Side-chain replacements in a minibinder against a gammaproteobacterial outer membrane protein

Target, an outer membrane protein beta-barrel domain-containing protein: MHKILIPLLMLSTSFSSAANSYTADTYYVGVDYMLTDIDISGENAKPGMTGIRFGASNNNIAFEAQYLISNKTDNIYRMEFDLENSKALYLVMQSDTMQGFHFDVALGYAENELAVTGPEFTYNGTEKYSGFSWNISIQQEIPFIPNTQVRLAYQSLFKNDDFDISGIALGLTYQF

Starting binder, 69 residues: DPKHLKIIFSIIYFMYLYKELLLEEKDSGEKEKIREITKEKVKKKFGDVLSDEEIDLFLEYVEEDVKKQ

Folding the sequences together gives this model.
Amino acid sequence: MHKILIPLLMLSTSFSSAANSYTADTYYVGVDYMLTDIDISGENAKPGMTGIRFGASNNNIAFEAQYLISNKTDNIYRMEFDLENSKALYLVMQSDTMQGFHFDVALGYAENELAVTGPEFTYNGTEKYSGFSWNISIQQEIPFIPNTQVRLAYQSLFKNDDFDISGIALGLTYQF
Amino acid sequence: DPKHLKIIFSIIYFMYLYKELLLEEKDSGEKEKIREITKEKVKKKFGDVLSDEEIDLFLEYVEEDVKKQ
Repeated sequence: MHKILIPLLMLSTSFSSAANSYTADTYYVGVDYMLTDIDISGENAKPGMTGIRFGASNNNIAFEAQYLISNKTDNIYRMEFDLENSKALYLVMQSDTMQGFHFDVALGYAENELAVTGPEFTYNGTEKYSGFSWNISIQQEIPFIPNTQVRLAYQSLFKNDDFDISGIALGLTYQF
Repeated sequence: DPKHLKIIFSIIYFMYLYKELLLEEKDSGEKEKIREITKEKVKKKFGDVLSDEEIDLFLEYVEEDVKKQ
């Protein structure tokens, strides 16, 4: 089920090489809502997701975990598409902060669980789709609220020859 | 079941093609011909896993979706 261990082990090895001179400066947590787009052959289902992020950052490099759960389903031709959950690990490359603003690029791996049900068909199915995942984001500090940023991101959770899962996330990040 | 999701993706492909043909065609008589041709193609491809009633339902769902546009 958790086929993330190999990427995590590889990231661990990289962190171990850097850890002799590297210690996390900050930790952060985030909450997001994602407007998701599941694109199949030109049709789209737009389920909604709610999620949390946890990360550790030093010197503009962060290691981040993201967990999204289904908040809303959507239909294609009356078949209900439910992106039940998404679990991801990312290496995040962060820009320097200028006037409370910064830009991030994240590369990693996600495992996504997709369920499709039809009300008048016997064809129902749930399957996990795992693979390369990435996002880009901007974050802006909220005036008068220390250590807190608004985040806007474009996220690619999965893509293959049959379909893709992507969308826009809006959320908050708190550093401590 | 993985086989069911793959079948569902394939059905969506055929229904998207039907939708595209319906959006381009203005004549109701030609639309009916397109429907009959699409139904025969779907029956050939999926007749062992879909009943005629299920195929008609998919075609109807596409027709409903086109009316919303």

The site spanned several target strands and loops. It offered hydrophobic side chains (Ile40, Ile76, Met79, Leu114, Val116), aromatic rings (Tyr77, Phe81, Phe121, Tyr123, Tyr129, Phe163) and charges (Glu43, Arg78, Glu120, Glu127, Asp162). The binder met it mainly with its first and third helices.

All structures and binding outcomes were predicted, and none was measured. Each mutant was built on the best design so far, called the parent. Replaced residues belong to the binder, and the partners they touch belong to the target.

Mutant 1. Ile12Leu and Tyr16His altered the first helix, where Ile12 had touched target Ile40, Glu43, Ile76, Met79 and Phe81, and Tyr16 had rested on Gly42 and Glu43. Following these replacements, the target was predicted to be bound about as well as by the parent, which was retained. Leu12 gave up Glu43 and Phe81 but reached Tyr77, while His16 added a hydrogen bond to Glu43. Gains and losses may have cancelled.

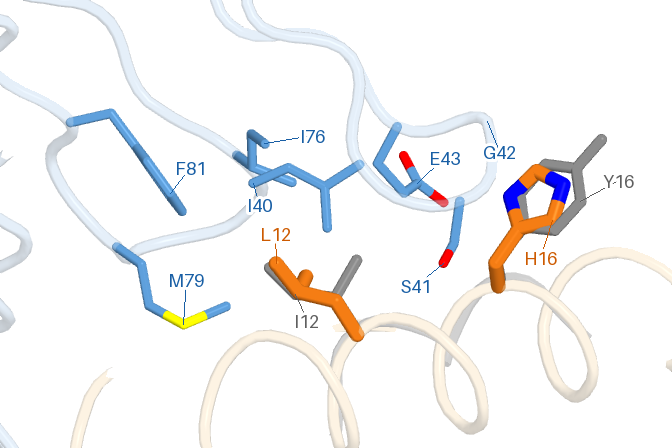
Binder Ile12Leu and Tyr16His near target Ile40, Gly42, Glu43 and Met79, with old side chains gray, new ones orange and target residues blue. The close-ups each come from a single predicted structure, whose polar contacts are dashed; the text counts only contacts that most of the models share.

Mutant 2. Lys3Met replaced a loop residue without a steady partner, and Ile12Val shortened the side chain lying between target Ile40, Ile76, Met79 and Phe81. This binder was predicted to outbind the parent and succeeded it. Met3 lay against target Tyr123, while Val12 kept only Ile40, Glu43 and Ile76. The new hydrophobic contact or an easier fit at position 12 could have been responsible.

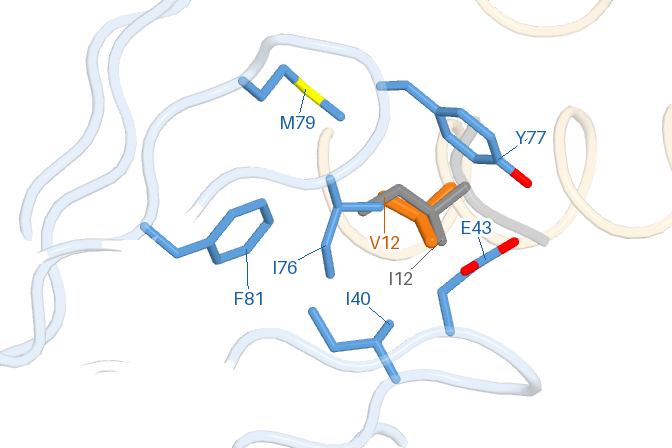
Binder Ile12Val with target Ile40, Glu43, Ile76 and Met79.

Mutant 3. Met3Ile, Leu5Ile and Lys19Leu were combined. Met3 had touched target Tyr123, Leu5 had covered a patch including Leu114, Val116 and Tyr129, and Lys19 had formed a salt bridge with Glu43. The predicted effect was to weaken binding greatly. No reliable binding arrangement emerged, so the cause remained uncertain, although leucine could not have preserved the salt bridge.

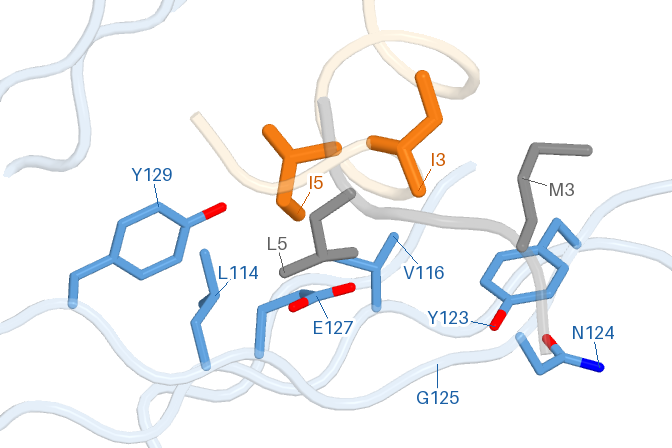
Binder Leu5Ile and Met3Ile with target Leu114, Val116, Tyr123 and Tyr129.

Mutant 4. Leu5Met, Tyr16Arg and Glu54Gln changed residues that had touched, respectively, the target's Val116 patch, Gly42 and Glu43, and Phe121. With these replacements, the target was expected to be bound better, and the mutant became the parent. Arg16 formed a salt bridge with Glu43 and a hydrogen bond to the Gly42 backbone. Gln54 bonded to the Glu120 backbone, and Met5 kept Leu114, Val116 and Gly125. Adding a positive charge and removing a negative one plausibly suited these acidic surroundings.

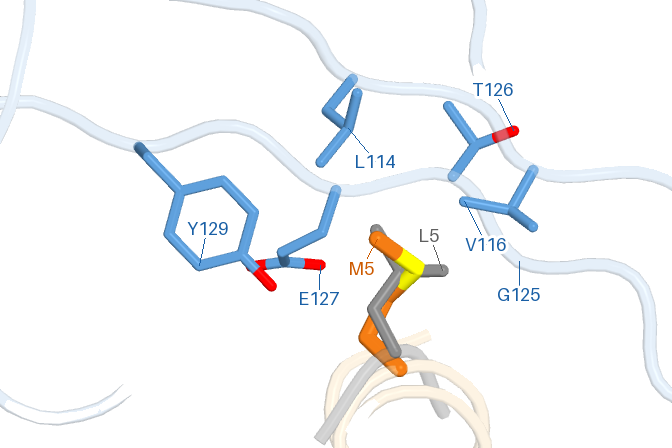
Binder Leu5Met with target Leu114, Val116 and Gly125.

Mutant 5. Met5Leu, Val12Ile and Arg16Tyr restored starting residues at the target's Val116, Ile40 and Glu43, and Ile8Val shortened a side chain touching Val116 and Phe121. This binder underperformed the parent in the prediction. Leu5 and Ile12 regained their broader contacts and Val8 moved to Met79 and Tyr123, but Tyr16 made neither of arginine's polar bonds. The extra packing apparently did not compensate.

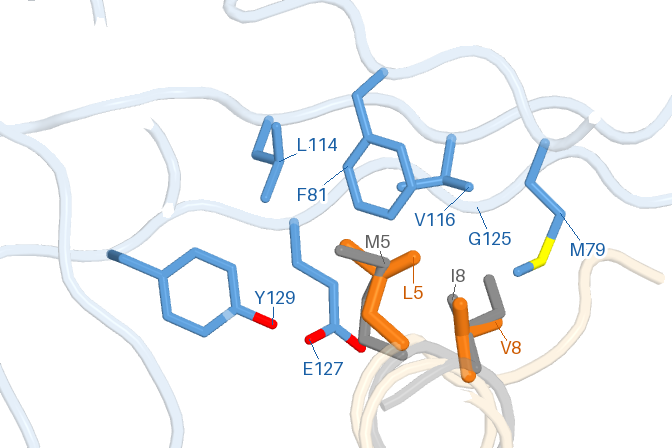
Binder Met5Leu and Ile8Val with target Met79, Leu114, Val116 and Tyr129.

Mutant 6. Ile8Leu, Phe9Val, Lys19Asn and Glu64Asp were combined. Ile8 had touched target Val116 and Phe121, and Phe9 had nestled among Ile40, Leu114, Tyr129, Asp162 and Phe163. Lys19 and Glu64 had paired with Glu43 and Arg78. Modelled binding weakened sharply. The binder shifted, Leu8 reached Ile40 and Phe81, and Val9 made only a backbone hydrogen bond to Ser41. Asn19 turned to Tyr77, while Asp64 kept its salt bridge. Vacating the Phe9 pocket and losing the Glu43 pairing were likely costs.

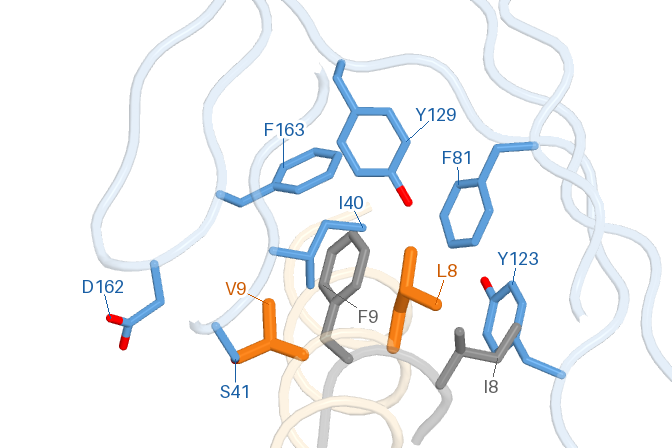
Binder Ile8Leu and Phe9Val with target Ile40, Ser41, Phe81 and Phe163.

Mutant 7. Pro2Val, Phe9His, Tyr61Phe and Glu64Asp altered contacts with, respectively, target Glu127, the Ile40 pocket, Tyr77 and Arg78, and Arg78 alone. Following these replacements, the target was predicted to be bound less well. Val2 had no steady partner, Phe61 lost Tyr77, and Asp64 still paired with Arg78. His9 bonded to the Asp162 backbone but left Leu114, Tyr129 and Phe163, suggesting that a polar ring suited this hydrophobic pocket poorly.

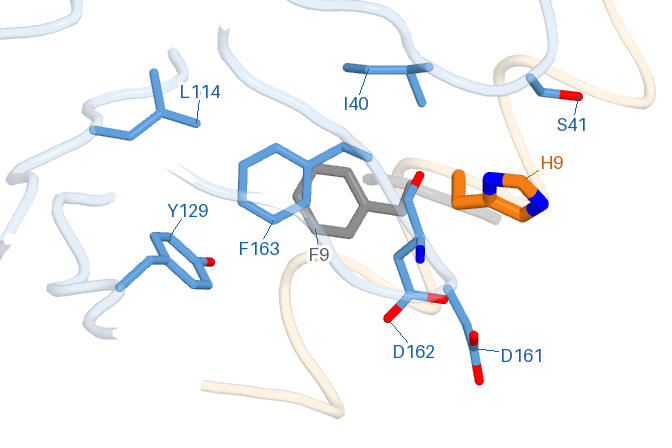
Binder Phe9His with target Ile40, Ser41, Asp162 and Phe163.

Mutant 8. Ile7Val, Phe9Tyr, Val12Tyr and Leu57Met were combined. Ile7 had grazed target Phe121, Phe9 and Val12 had flanked Ile40, and Leu57 had touched Glu120. This binder was predicted to fall far short of the parent. Val7 met Tyr123, Met57 met Pro119, and Tyr12 spread to Tyr77, Met79 and Phe81. Tyr9, however, lost Leu114, Tyr129 and Phe163. Its hydroxyl, or the bulk at position 12, may have kept the helix from seating as before.

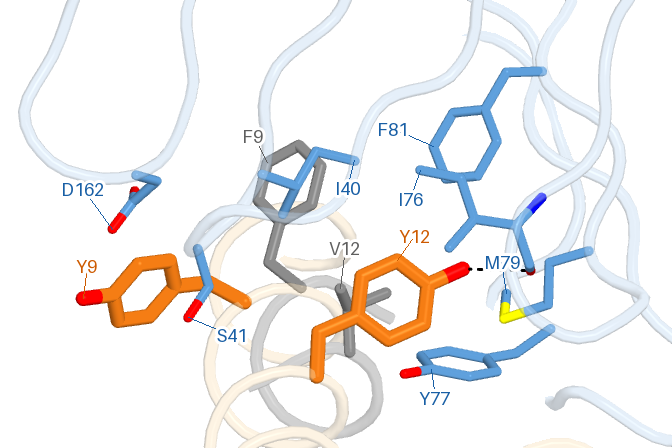
Binder Val12Tyr and Phe9Tyr with target Ile40, Ile76, Phe81 and Asp162.

Mutant 9. Asp1Ile, Lys19Leu, Phe58Trp and Tyr61Asn were combined. Asp1 had made a backbone bond with target Thr126, Lys19 had paired with Glu43, Phe58 had touched Met79 and Phe121, and Tyr61 had touched Tyr77 and Arg78. The predicted effect was a severe weakening, with no dependable placement of the binder. Lys19Leu was shared with mutant 3, which made it a suspect, although both aromatic replacements could also have contributed.

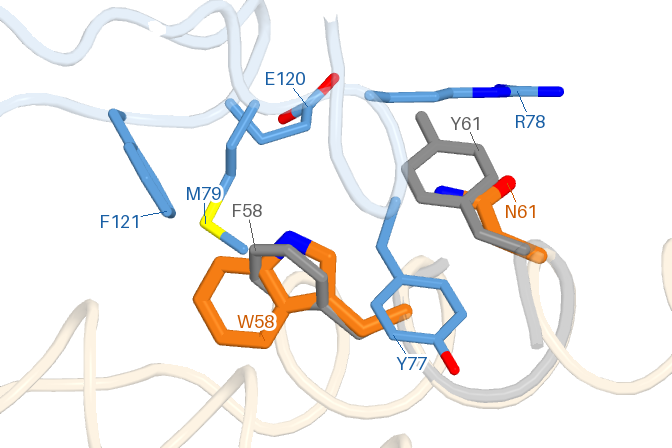
Binder Tyr61Asn and Phe58Trp with target Tyr77, Arg78, Met79 and Phe121.

Mutant 10. Asp1Glu, Phe9Gln, Tyr61Glu and Glu64Thr changed the residues at target Thr126, in the Ile40 pocket, against Tyr77 and Arg78, and paired with Arg78. The target was then expected to be bound less well than by the parent. Glu1 and Thr64 lacked steady partners, while Glu61 retained both of its own. Gln9 bonded to Ser41 but lost Leu114, Tyr129 and Phe163. Hydrogen bonding again seemed a poor substitute for the phenyl ring.

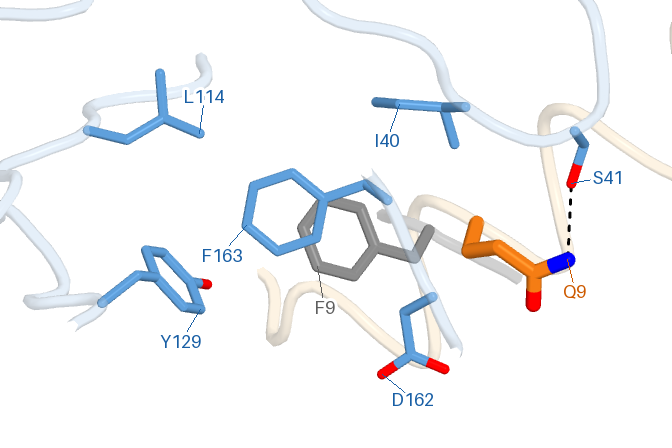
Binder Phe9Gln with target Ile40, Ser41, Asp162 and Phe163.

Mutant 11. Asp1Ala, Ile11Arg, Val49Ile and Gln54Tyr replaced residues that had contacted the target's Thr126 backbone, Phe121, Tyr123 and Glu120 backbone, respectively. This binder underperformed the parent by a wide predicted margin. Ala1 and Arg11 only brushed the target, Ile49 lost Tyr123, and Tyr54 lay on Glu120 without the hydrogen bond. Several small losses may have accumulated, and arginine probably suited the hydrophobic surroundings poorly.

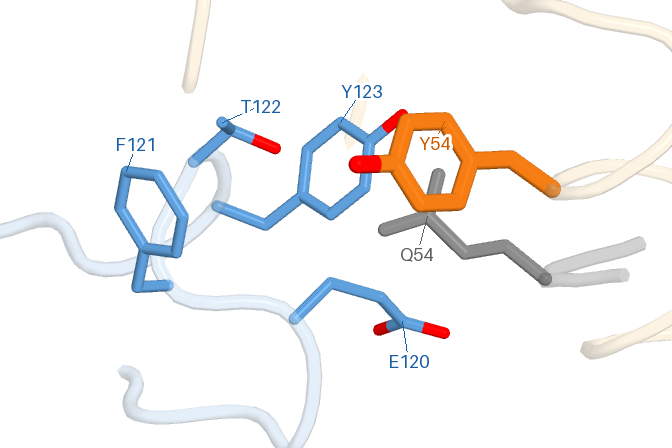
Binder Gln54Tyr with target Glu120, Phe121 and Tyr123.

Mutant 12. Phe9Met, Arg16Tyr and Phe58Val changed the occupant of the target's Ile40 pocket, a partner of Glu43, and the ring against Met79 and Phe121. Computed binding became much weaker. Met9 kept only Ile40 and Phe163, Tyr16 packed without polar bonds, and Val58 lost Met79. Hydrophobicity alone appeared insufficient where rings had filled the space, although the lost salt bridge confounded the comparison.

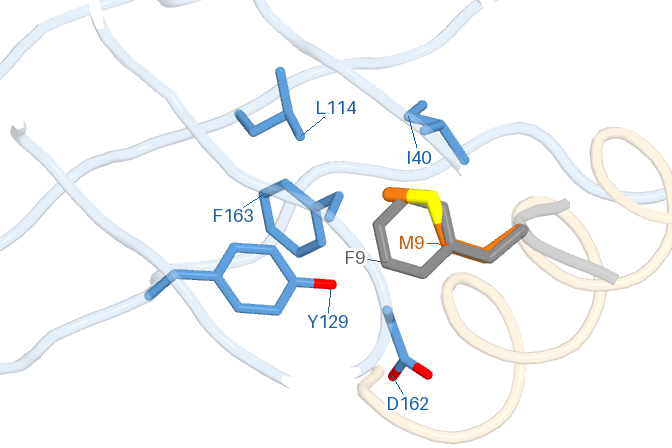
Binder Phe9Met with target Ile40, Leu114, Tyr129 and Phe163.

Mutant 13. Met15Thr, Leu50Met and Glu64Phe replaced residues that had touched target Tyr77, touched Phe121 and paired with Arg78, respectively. Following these replacements, the target was predicted to be bound far less well. Thr15 stayed on Tyr77, but Met50 and Phe64 scarcely reached their partners. Binder Lys19 also lost its pairing with target Glu43, so the loss of both salt bridges was a plausible cause.

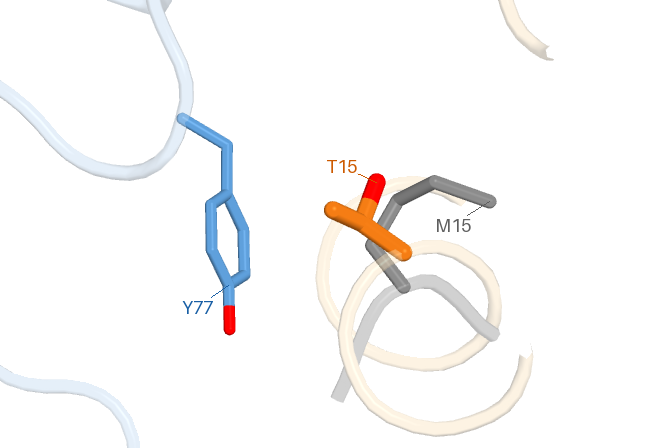
Binder Met15Thr with target Tyr77.

Mutant 14. His4Asn, Ile11Leu and Arg16Tyr were combined. His4 had touched target Tyr123 and bonded to the Asn124 backbone, Ile11 had touched Phe121, and Arg16 had bonded to Gly42 and Glu43. This binder was predicted to underperform the parent. Asn4 and Leu11 made only glancing contacts, and Tyr16 again lacked polar bonds. Every return to Tyr16 had accompanied a decline, which pointed to the value of arginine.

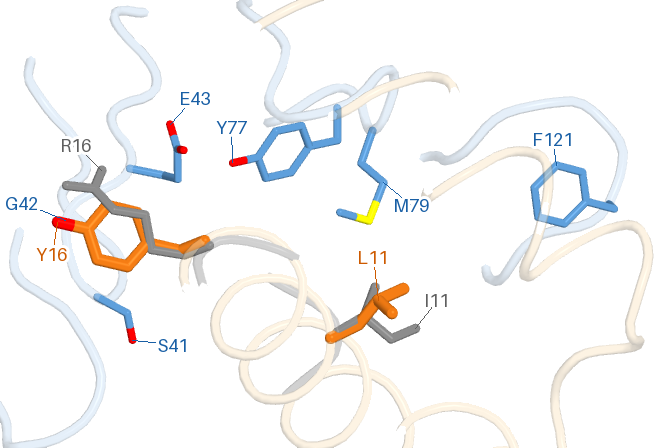
Binder Arg16Tyr and Ile11Leu with target Gly42, Glu43, Met79 and Phe121.

Mutant 15. His4Asn, Tyr13Lys, Glu20Met and Asp48Asn were combined. His4 had engaged target Tyr123 and Asn124, Tyr13 had touched Ser41, and the other two had no steady partners. The predicted effect was to strengthen binding, and the mutant became the parent. Asn4 only grazed Tyr123, Lys13 kept Ser41, and Met20 and Asn48 remained unengaged. Elsewhere, binder Met3 gained target Phe121 and Tyr123. The contacts did not clearly explain the improvement, although a less negative binder may have suited the acidic site.

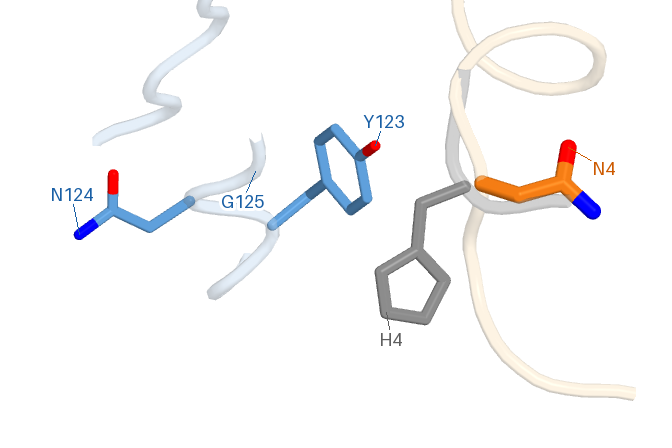
Binder His4Asn with target Tyr123, Asn124 and Gly125.

Mutant 16. Val12Phe, Lys13Ile, Met15Arg and Tyr61Asn were combined. Val12 had touched target Ile40, Glu43 and Ile76, Lys13 had touched Ser41, and Met15 and Tyr61 had shared Tyr77. The target was then expected to be bound far less well. Phe12 reached more partners and Ile13 nearly left Ser41. Arg15 hydrogen-bonded to Tyr77, and Asn61 to Arg78 and Glu120, but the binder shifted. As in mutant 8, a ring at position 12 may have been too large.

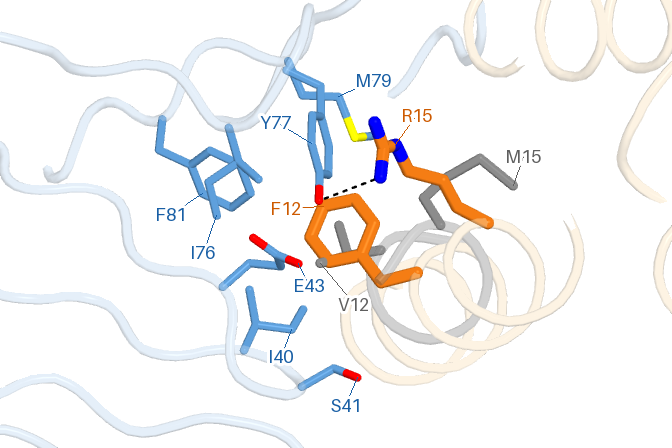
Binder Val12Phe and Met15Arg with target Ile40, Ile76, Tyr77 and Met79.

Mutant 17. Ile11Leu, Leu21Lys and Lys31Arg replaced residues without steady target contacts in this parent. The binder was predicted to roughly match the parent, which was retained. The new side chains were equally unengaged. Binder Lys6 gained a salt bridge with target Asp162, perhaps offset by lost packing on Phe121.

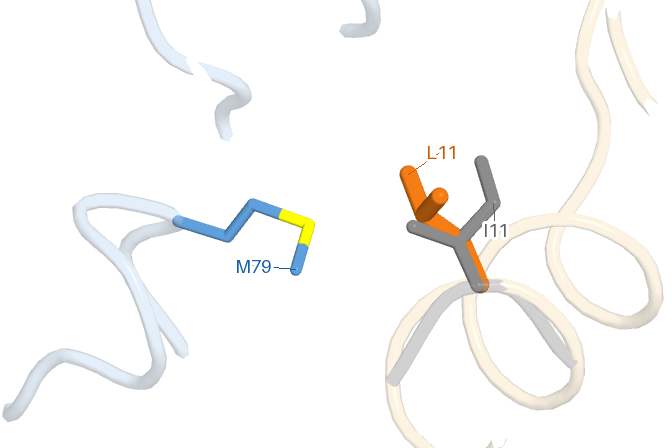
Binder Ile11Leu with target Met79.

Mutant 18. Ile11Leu and Leu21Lys were combined with Ile37Glu, at another position lacking a steady partner. Modelled binding was left about as it was, and the parent stood. None of the new residues engaged the target, which probably explained the tolerance. The salt bridge from binder Lys6 to target Asp162 recurred without evident benefit.

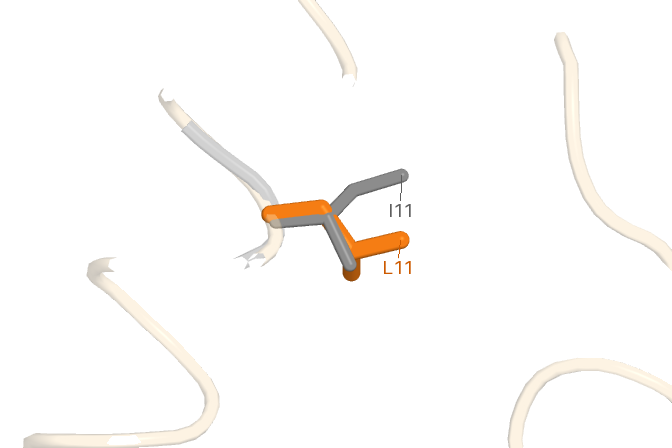
Binder Ile11Leu, with no target residue close enough to be drawn.

Mutant 15 was the best design overall, with a confidently modelled interface and far better predicted binding than the starting binder. It carried Lys3Met, His4Asn, Leu5Met, Ile12Val, Tyr13Lys, Tyr16Arg, Glu20Met, Asp48Asn and Glu54Gln.

Final binder: DPMNMKIIFSIVKFMRLYKMLLLEEKDSGEKEKIREITKEKVKKKFGNVLSDEQIDLFLEYVEEDVKKQ

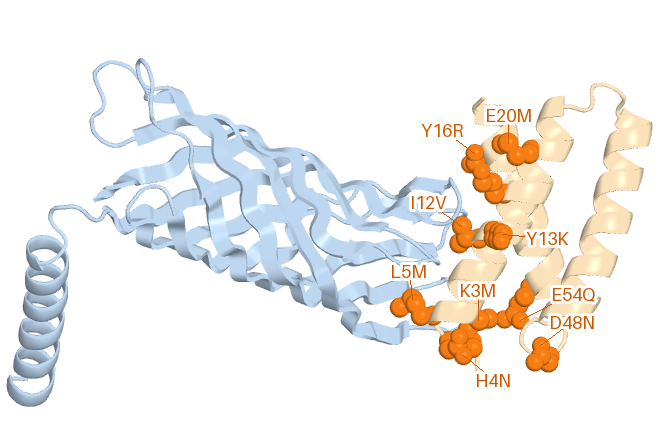
The whole final complex, with the target pale blue, the binder pale orange and side chains that differ from the start as orange spheres.

Because replacements always came in groups, the preferences at single positions remained inferences. The predictions favored a hydrophobic face on the binder's first helix, with Phe9 among target Ile40, Leu114, Tyr129 and Phe163, and a compact aliphatic residue such as Val12 against Ile40 and Ile76. Binder Met3, Met5, Ile8 and Phe58 covered target Met79, Val116, Phe121 and Tyr123, while Met15 and Tyr61 lay on Tyr77. Around this packing, they favored complementary polar groups: binder Arg16 and Lys19 at target Glu43, an acid at binder position 64 facing Arg78, and Gln54 at the Glu120 backbone.

The predictions argued against replacing binder Phe9, Phe58 or Tyr61, placing a ring at position 12, or giving up the salt bridges to target Glu43 and Arg78. Additional contacts did not reliably improve predicted binding when they came at the expense of these interactions.